Engineer: The target is a tetrapod calponin-homology (CH) domain-containing protein: MRTSRAPSDEKTAQLRKDIESHLNVTLQDSLCESLANGVILCQLLNHLRPRSIPFIHVPSPAVPKLNPVKCRKNVDSFLEACQRLGVPEEDLCSPHDILDCDGLGRLHNTVQSLLLRRTMSPKP

The starting minibinder is: MSEEEITDETILEAVRLLEEAERRAREAGREPKNSPAVYRVYNFGRLAMAERYGEDLSEEDRRELLEDLRAFRSAKELIDFARELIEEKYLNL

In silico complex, binder last:
Amino acid sequence: MRTSRAPSDEKTAQLRKDIESHLNVTLQDSLCESLANGVILCQLLNHLRPRSIPFIHVPSPAVPKLNPVKCRKNVDSFLEACQRLGVPEEDLCSPHDILDCDGLGRLHNTVQSLLLRRTMSPKP
Amino acid sequence: MSEEEITDETILEAVRLLEEAERRAREAGREPKNSPAVYRVYNFGRLAMAERYGEDLSEEDRRELLEDLRAFRSAKELIDFARELIEEKYLNL
Repeated sequence: MRTSRAPSDEKTAQLRKDIESHLNVTLQDSLCESLANGVILCQLLNHLRPRSIPFIHVPSPAVPKLNPVKCRKNVDSFLEACQRLGVPEEDLCSPHDILDCDGLGRLHNTVQSLLLRRTMSPKP
Repeated sequence: MSEEEITDETILEAVRLLEEAERRAREAGREPKNSPAVYRVYNFGRLAMAERYGEDLSEEDRRELLEDLRAFRSAKELIDFARELIEEKYLNL
């Protein structure tokens, strides 16, 4: 059985599954709302390779919702870290794909490439 | 531990506690759960390093981190927060 009329739906379903299983979390019904601020993606990167992104802008009681500048900084950090881990340019989505939620299929390709290239250090 | 004001040393101690717990969990073959709250403490560490050693930190980030840090009313509260995170995220691994 295949879904031929919505291949991006399959990609976004797999993207959610990959993130939830690696981070042991349950994302909101809107994958976009869960990912657009970049926090979860940066956490995924640091889960796969500890301390790869040393500064993740996160919500706090003082700043319960990140402004767009902070969201962009997180997303840029994620994509730059993906490059450092060997994700080729052809697999990298743009910051726009994440921030504007109109390229989650391309983000799935980025995350798939990242997961394939994951190398755990023998010693952390 | 002091219930006095939070200092750079307090922040760096909280960071050290979390880093040690994560390292021990990974050495034991466990995967610690990442949590946004852990990054609040790590980000305070960046603030402390910027204040002490001049590491790069934008003025806007500095201002926001100082605002977030005010949520903790004493050195003890920050250290207890770190210990609660360790208990929730790492000790059962």

Analyst: All structures and outcomes here are model predictions, untested by experiment.

Engineer: The first step is R40E. The binder's Arg40, in helix 2, rests against target Ser60 and Pro61. What happens?

Analyst: Predicted affinity is far lower, and the binder has no reliable placement. Arginine's reach or charge may matter beside this loop.

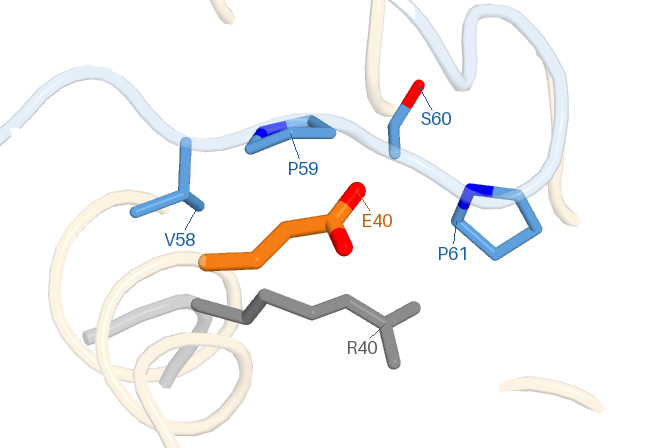
R40E near target Ser60 and Pro61, with the old side chain gray, the new one orange and target residues blue. Only one of the repeated predictions is pictured each time, with dashes for its possible hydrogen bonds; the text follows the consensus of the predictions, so the two can differ.

Engineer: And D61N? Asp61, in the binder's helix 3, touches target Phe55 and forms salt bridges with Lys70 and Lys73.

Analyst: It scores about level with the start. Asn61 keeps the Phe55 contact without the bridges. New hydrogen bonds elsewhere, to target His47 and Leu23, may compensate.

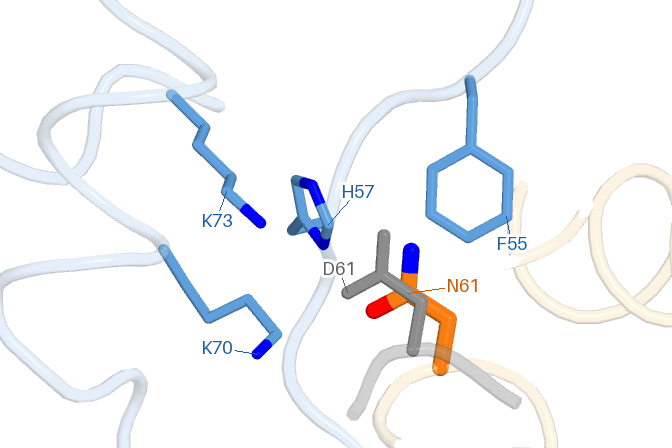
D61N beside target Phe55, Lys70 and Lys73.

Engineer: What about R26D, where the binder's helix 1 meets target Pro50?

Analyst: Predicted affinity is essentially unchanged. Asp26 makes no lasting contact, so the arginine probably contributes little.

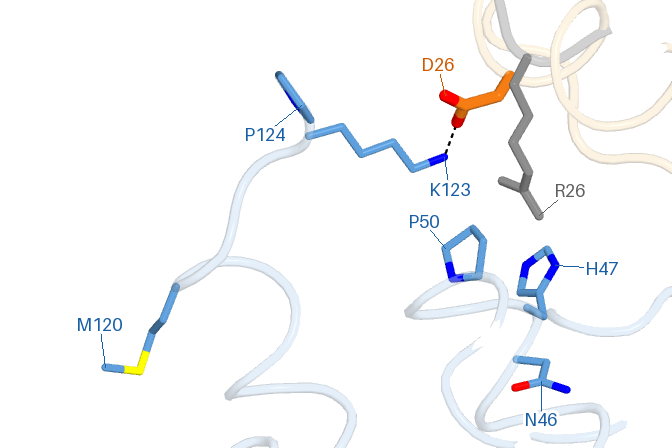
R26D near target His47 and Pro50.

Engineer: Binder Glu67, in helix 3, lies against target Ala62. What does E67W do?

Analyst: The modelled interaction holds steady. Tryptophan also reaches only Ala62, apparently finding no pocket for its ring.

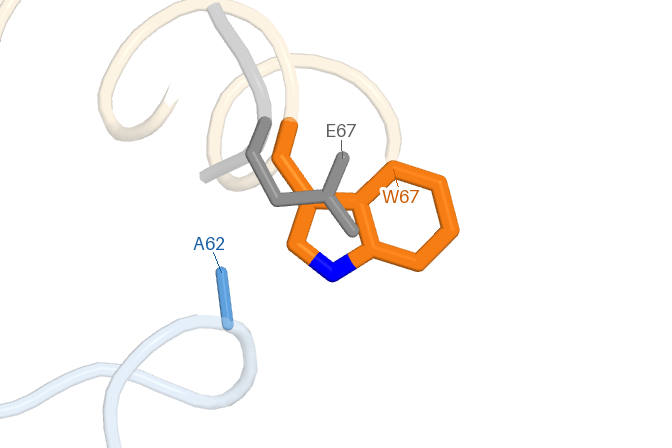
E67W beside target Ala62.

Engineer: Next is P36F+Y39H+D68E. In the binder's helix 2, Pro36 touches target Val39 and Val58, while Tyr39 contacts Gln43, Ile56 and Val58 and hydrogen-bonds to Asn46. Binder Asp68 meets target Ser60.

Analyst: This scores below the start. Phe36 adds target Pro59, and Glu68 hydrogen-bonds to Ser60. His39 bonds to Gln43 but loses Ile56 and Asn46. That loss or the bulk at 36 could be responsible.

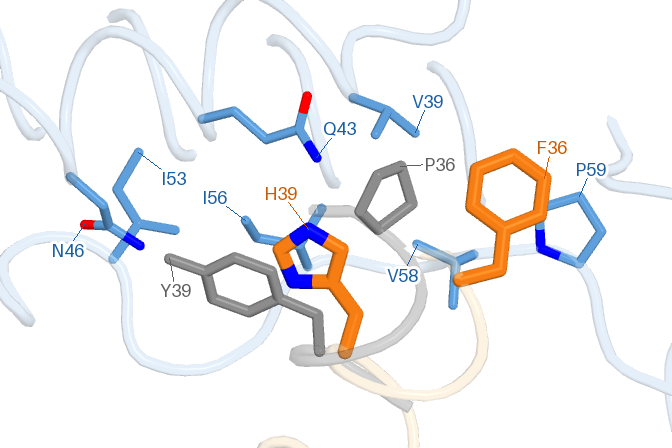
P36F+Y39H near target Val39, Gln43, Asn46 and Val58.

Engineer: And S35A+D61R? The binder's loop residue Ser35 grazes target Gln43, and Asp61 pairs with the target lysines.

Analyst: The modelled interaction gets much weaker, with no dependable pose. Repulsion between Arg61 and the lysines is plausible, though Ala35 may contribute.

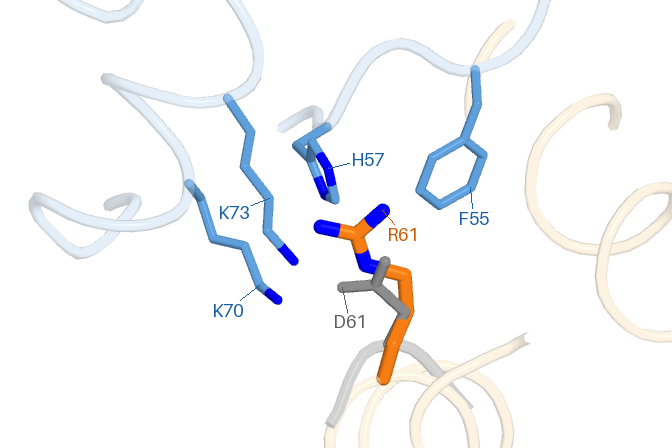
D61R, overlaid on the earlier pose, near target Lys70 and Lys73.

Engineer: What about N34P? Asn34, in the loop before the binder's helix 2, only brushes target Leu23 and Gln43.

Analyst: Predicted affinity is much higher, making this the running best. Pro34's backbone hydrogen-bonds to Gln43, and binder Lys33 now lies against target His22, Leu23 and His47. Proline restricts the backbone, which probably holds the loop in a shape that fits.

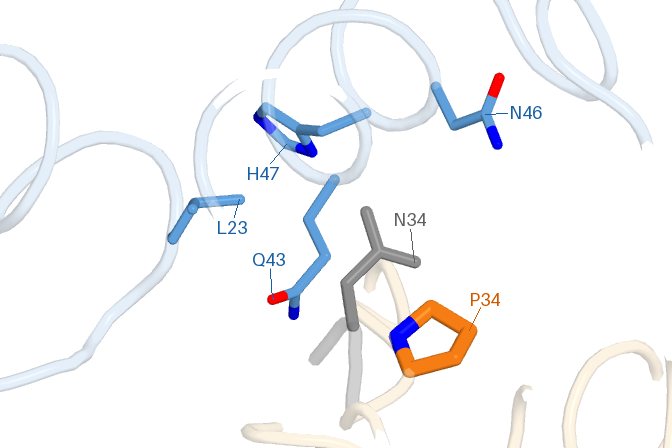
N34P near target Leu23, Gln43 and His47.

Engineer: On that design comes E19D+P36N+L57F. Binder Glu19, in helix 1, skims target Arg51. Pro36 contacts target Val39, Gln43 and Val58, and the binder's loop residue Leu57 grazes target Phe55.

Analyst: It scores above the running best, and all three mutations carry forward. Asp19 forms a salt bridge with Arg51, Asn36 hydrogen-bonds to Gln43, and Phe57 settles against Phe55. Together these seem to outweigh losing Pro34's hydrogen bond and Lys33's histidine contacts.

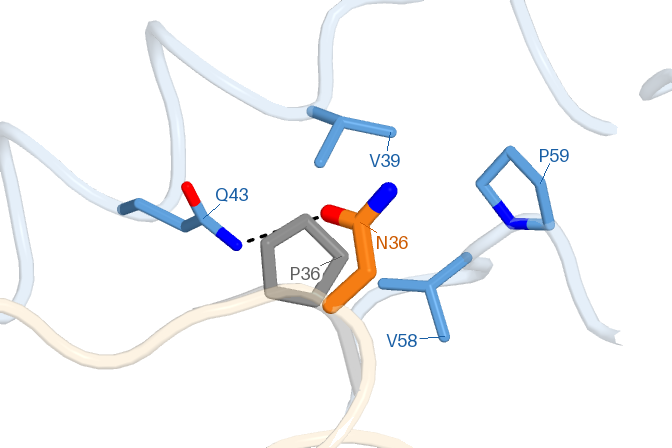
P36N beside target Val39, Gln43 and Val58.

Engineer: Then P32T+N36H? The binder's loop residue Pro32 brushes target His47, while Asn36 bonds to Gln43 and touches Val58.

Analyst: The modelled interaction gets weaker. Thr32 stays marginal, and binder Lys33 leaves target Asn24. His36 touches Val58 and Pro59 but lacks the Gln43 bond, a possible cause.

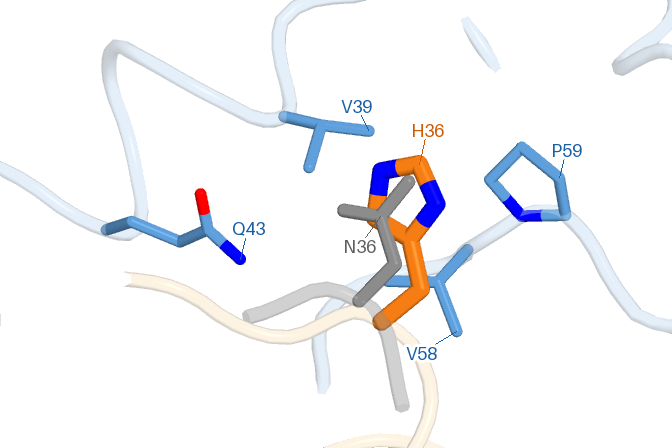
N36H near target Gln43, Val58 and Pro59.

Engineer: E22D+E31D shortens two binder acids. Glu22, in helix 1, skims target Arg51, and loop residue Glu31 skims His22 and Asn24. Any effect?

Analyst: Predicted affinity stays about the same, so neither is kept. Asp22 loses touch, Asp31 meets target His47, and binder Lys33 leaves Asn24. These contacts look peripheral.

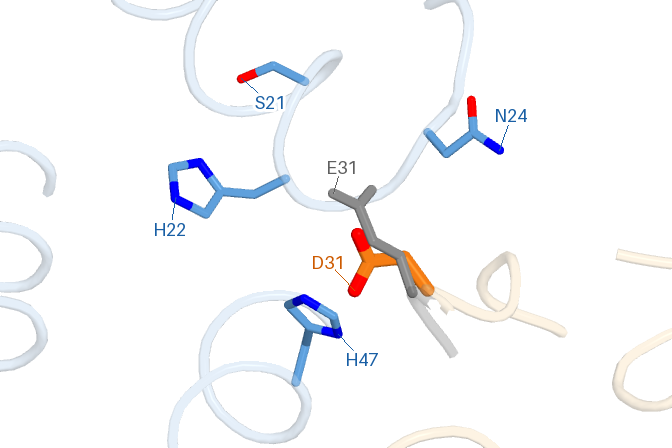
E31D near target His22, Asn24 and His47.

Engineer: How about N36A+F57Y+D68R? Binder Asn36 bonds to target Gln43, Phe57 meets Phe55, and Asp68 lightly touches the target loop from Ser60 to Ala62.

Analyst: It scores far below the running best, and the complex is too uncertain to read. Alanine cannot make the side-chain bond to Gln43, but the added hydroxyl or reversed charge could also matter.

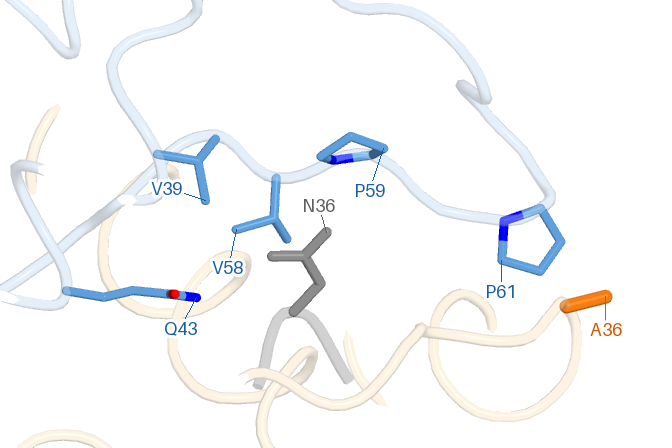
N36A, overlaid on the earlier pose, near target Gln43 and Val58.

Engineer: And D61M? In the running best, binder Asp61 only grazes target His57 and Lys70.

Analyst: Predicted affinity is lower. Methionine contacts Phe55, His57 and Lys70, but binder Glu60 loses its salt bridge to Lys70. Since asparagine was tolerated earlier, a small polar residue seems to suit this spot, charged or not.

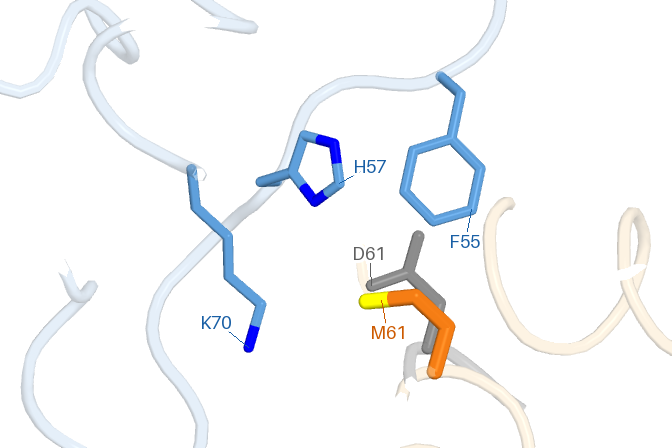
D61M beside target Phe55, His57 and Lys70.

Engineer: Next is D19S+Y39R. Binder Asp19 pairs with target Arg51, and Tyr39 still contacts Gln43, Asn46, Ile56 and Val58.

Analyst: The modelled interaction gets far weaker. Ser19 loses the bridge. Arg39 keeps Ile56 and Val58 and bonds to target Pro54's backbone, but leaves Gln43 and Asn46. Either lost anchorage could explain the drop.

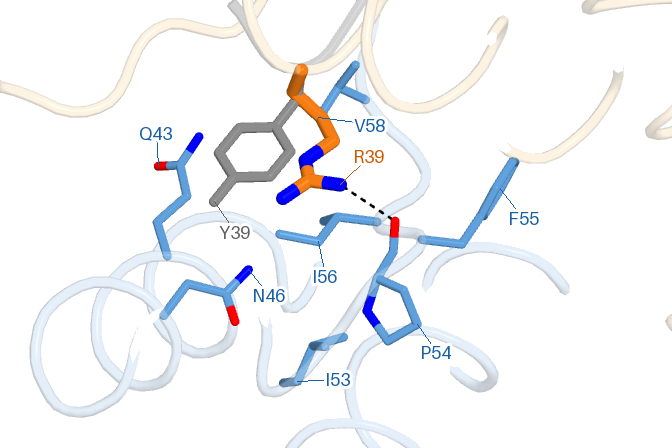
Y39R near target Gln43, Pro54, Ile56 and Val58.

Engineer: What about Y39D+R46V? That replaces the same tyrosine, along with Arg46 in the binder's helix 2, which touches target Phe55.

Analyst: Predicted affinity is higher, and this becomes the running best. Asp39 hydrogen-bonds to target Gln43 and keeps Val58, Val46 sits against Pro54 and Phe55, and binder Tyr42 reaches target Arg51. Valine plausibly suits that nonpolar patch, though the mutations' shares are unknown. Asp19's salt bridge disappears, so it seems dispensable.

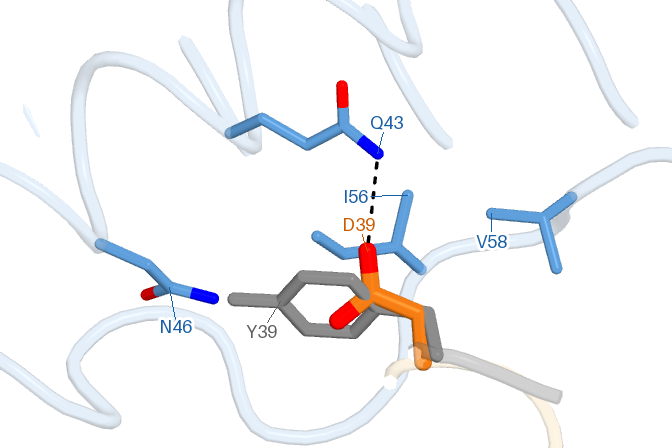
Y39D near target Gln43, Asn46 and Val58.

Engineer: Then V46F+E64Y? Binder Val46 meets target Pro54 and Phe55, while Glu64, in helix 3, touches Val63 and pairs with Lys70.

Analyst: The pair scores below the running best. Both rings keep the same neighbours, but Tyr64 cannot form the salt bridge, which may be the cost.

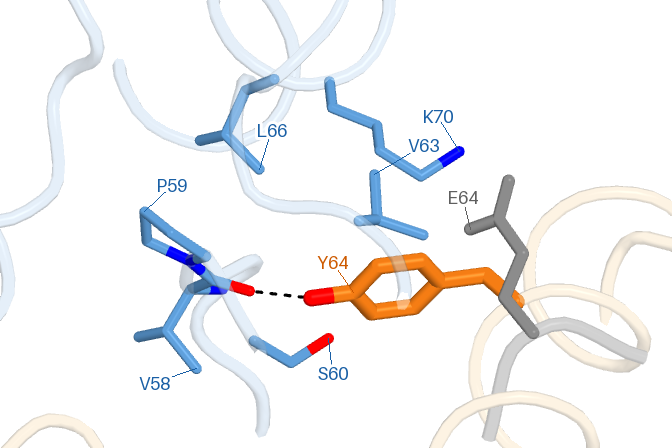
E64Y beside target Val63 and Lys70.

Engineer: And N36V+D39F? Both binder residues currently hydrogen-bond to target Gln43 and touch Val58.

Analyst: The modelled interaction gets weaker. Both replacements touch Val58, Phe39 also contacts Gln43 and Ile56, and binder Asp19 regains its bridge. However, the hydrogen bonds vanish and binder Pro34 leaves Gln43, suggesting that this glutamine prefers polar partners.

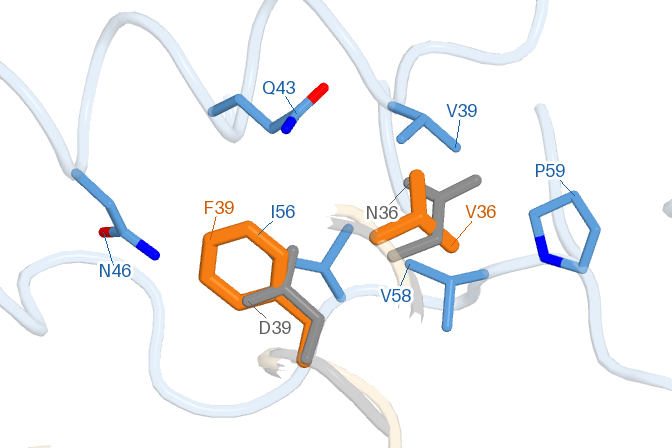
N36V+D39F near target Gln43, Ile56 and Val58.

Engineer: What about N43G+V46I+F57D? Asn43, in the binder's helix 2, hydrogen-bonds to target Ile56's backbone. Like Val46 and Phe57, it also touches target Phe55.

Analyst: Predicted affinity is far lower, with no trustworthy pose. Glycine removes the bonding side chain and may loosen the helix, while aspartate puts charge beside Phe55. No mutation can be singled out.

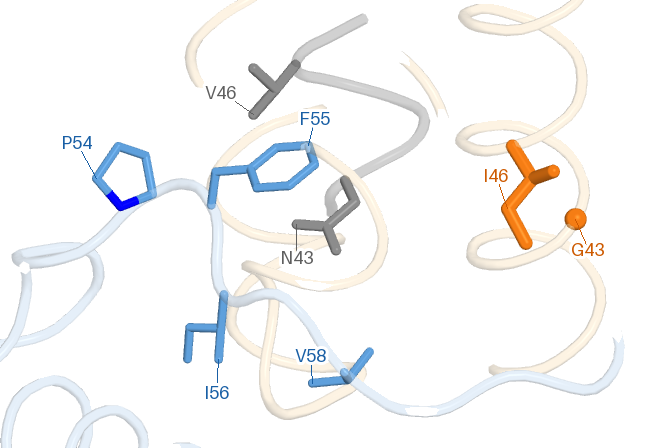
N43G+V46I, overlaid on the earlier pose, near target Pro54, Phe55 and Ile56.

Engineer: Which design is best overall?

Analyst: The one carrying E19D+N34P+P36N+Y39D+R46V+L57F. Its predicted affinity is far higher than the start's, and its interface is confidently modelled: MSEEEITDETILEAVRLLDEAERRAREAGREPKPSNAVDRVYNFGVLAMAERYGEDFSEEDRRELLEDLRAFRSAKELIDFARELIEEKYLNL

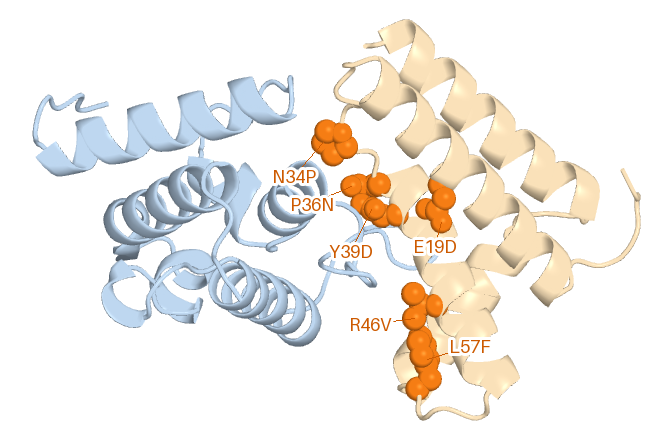
The final complex, with the target pale blue, the binder pale orange and changed side chains as orange spheres.

Engineer: So what does this target want from a binder?

Analyst: The predictions favor proline at binder position 34, beside target Leu23, Val25 and Gln43, the only gain traced to a single mutation. They favor short polar residues at 36 and 39 that hydrogen-bond to Gln43, and arginine at 40 against the target's Ser60 and Pro61. Around target Phe55, they favor nonpolar Val46, Phe57 and Leu65, with Asn43 bonding to the target backbone. Acids at 60 and 64 and a small polar residue at 61 suit target Lys70 and Lys73. Positions 22, 26, 31 and 67 look tolerant.

The predictions argue against glutamate at 40 and methionine at 61. Less certainly, since those mutations came in combinations, they disfavor arginine at 39 or 61, losing the hydrogen bonds to Gln43, and stripping away the side chains around Phe55.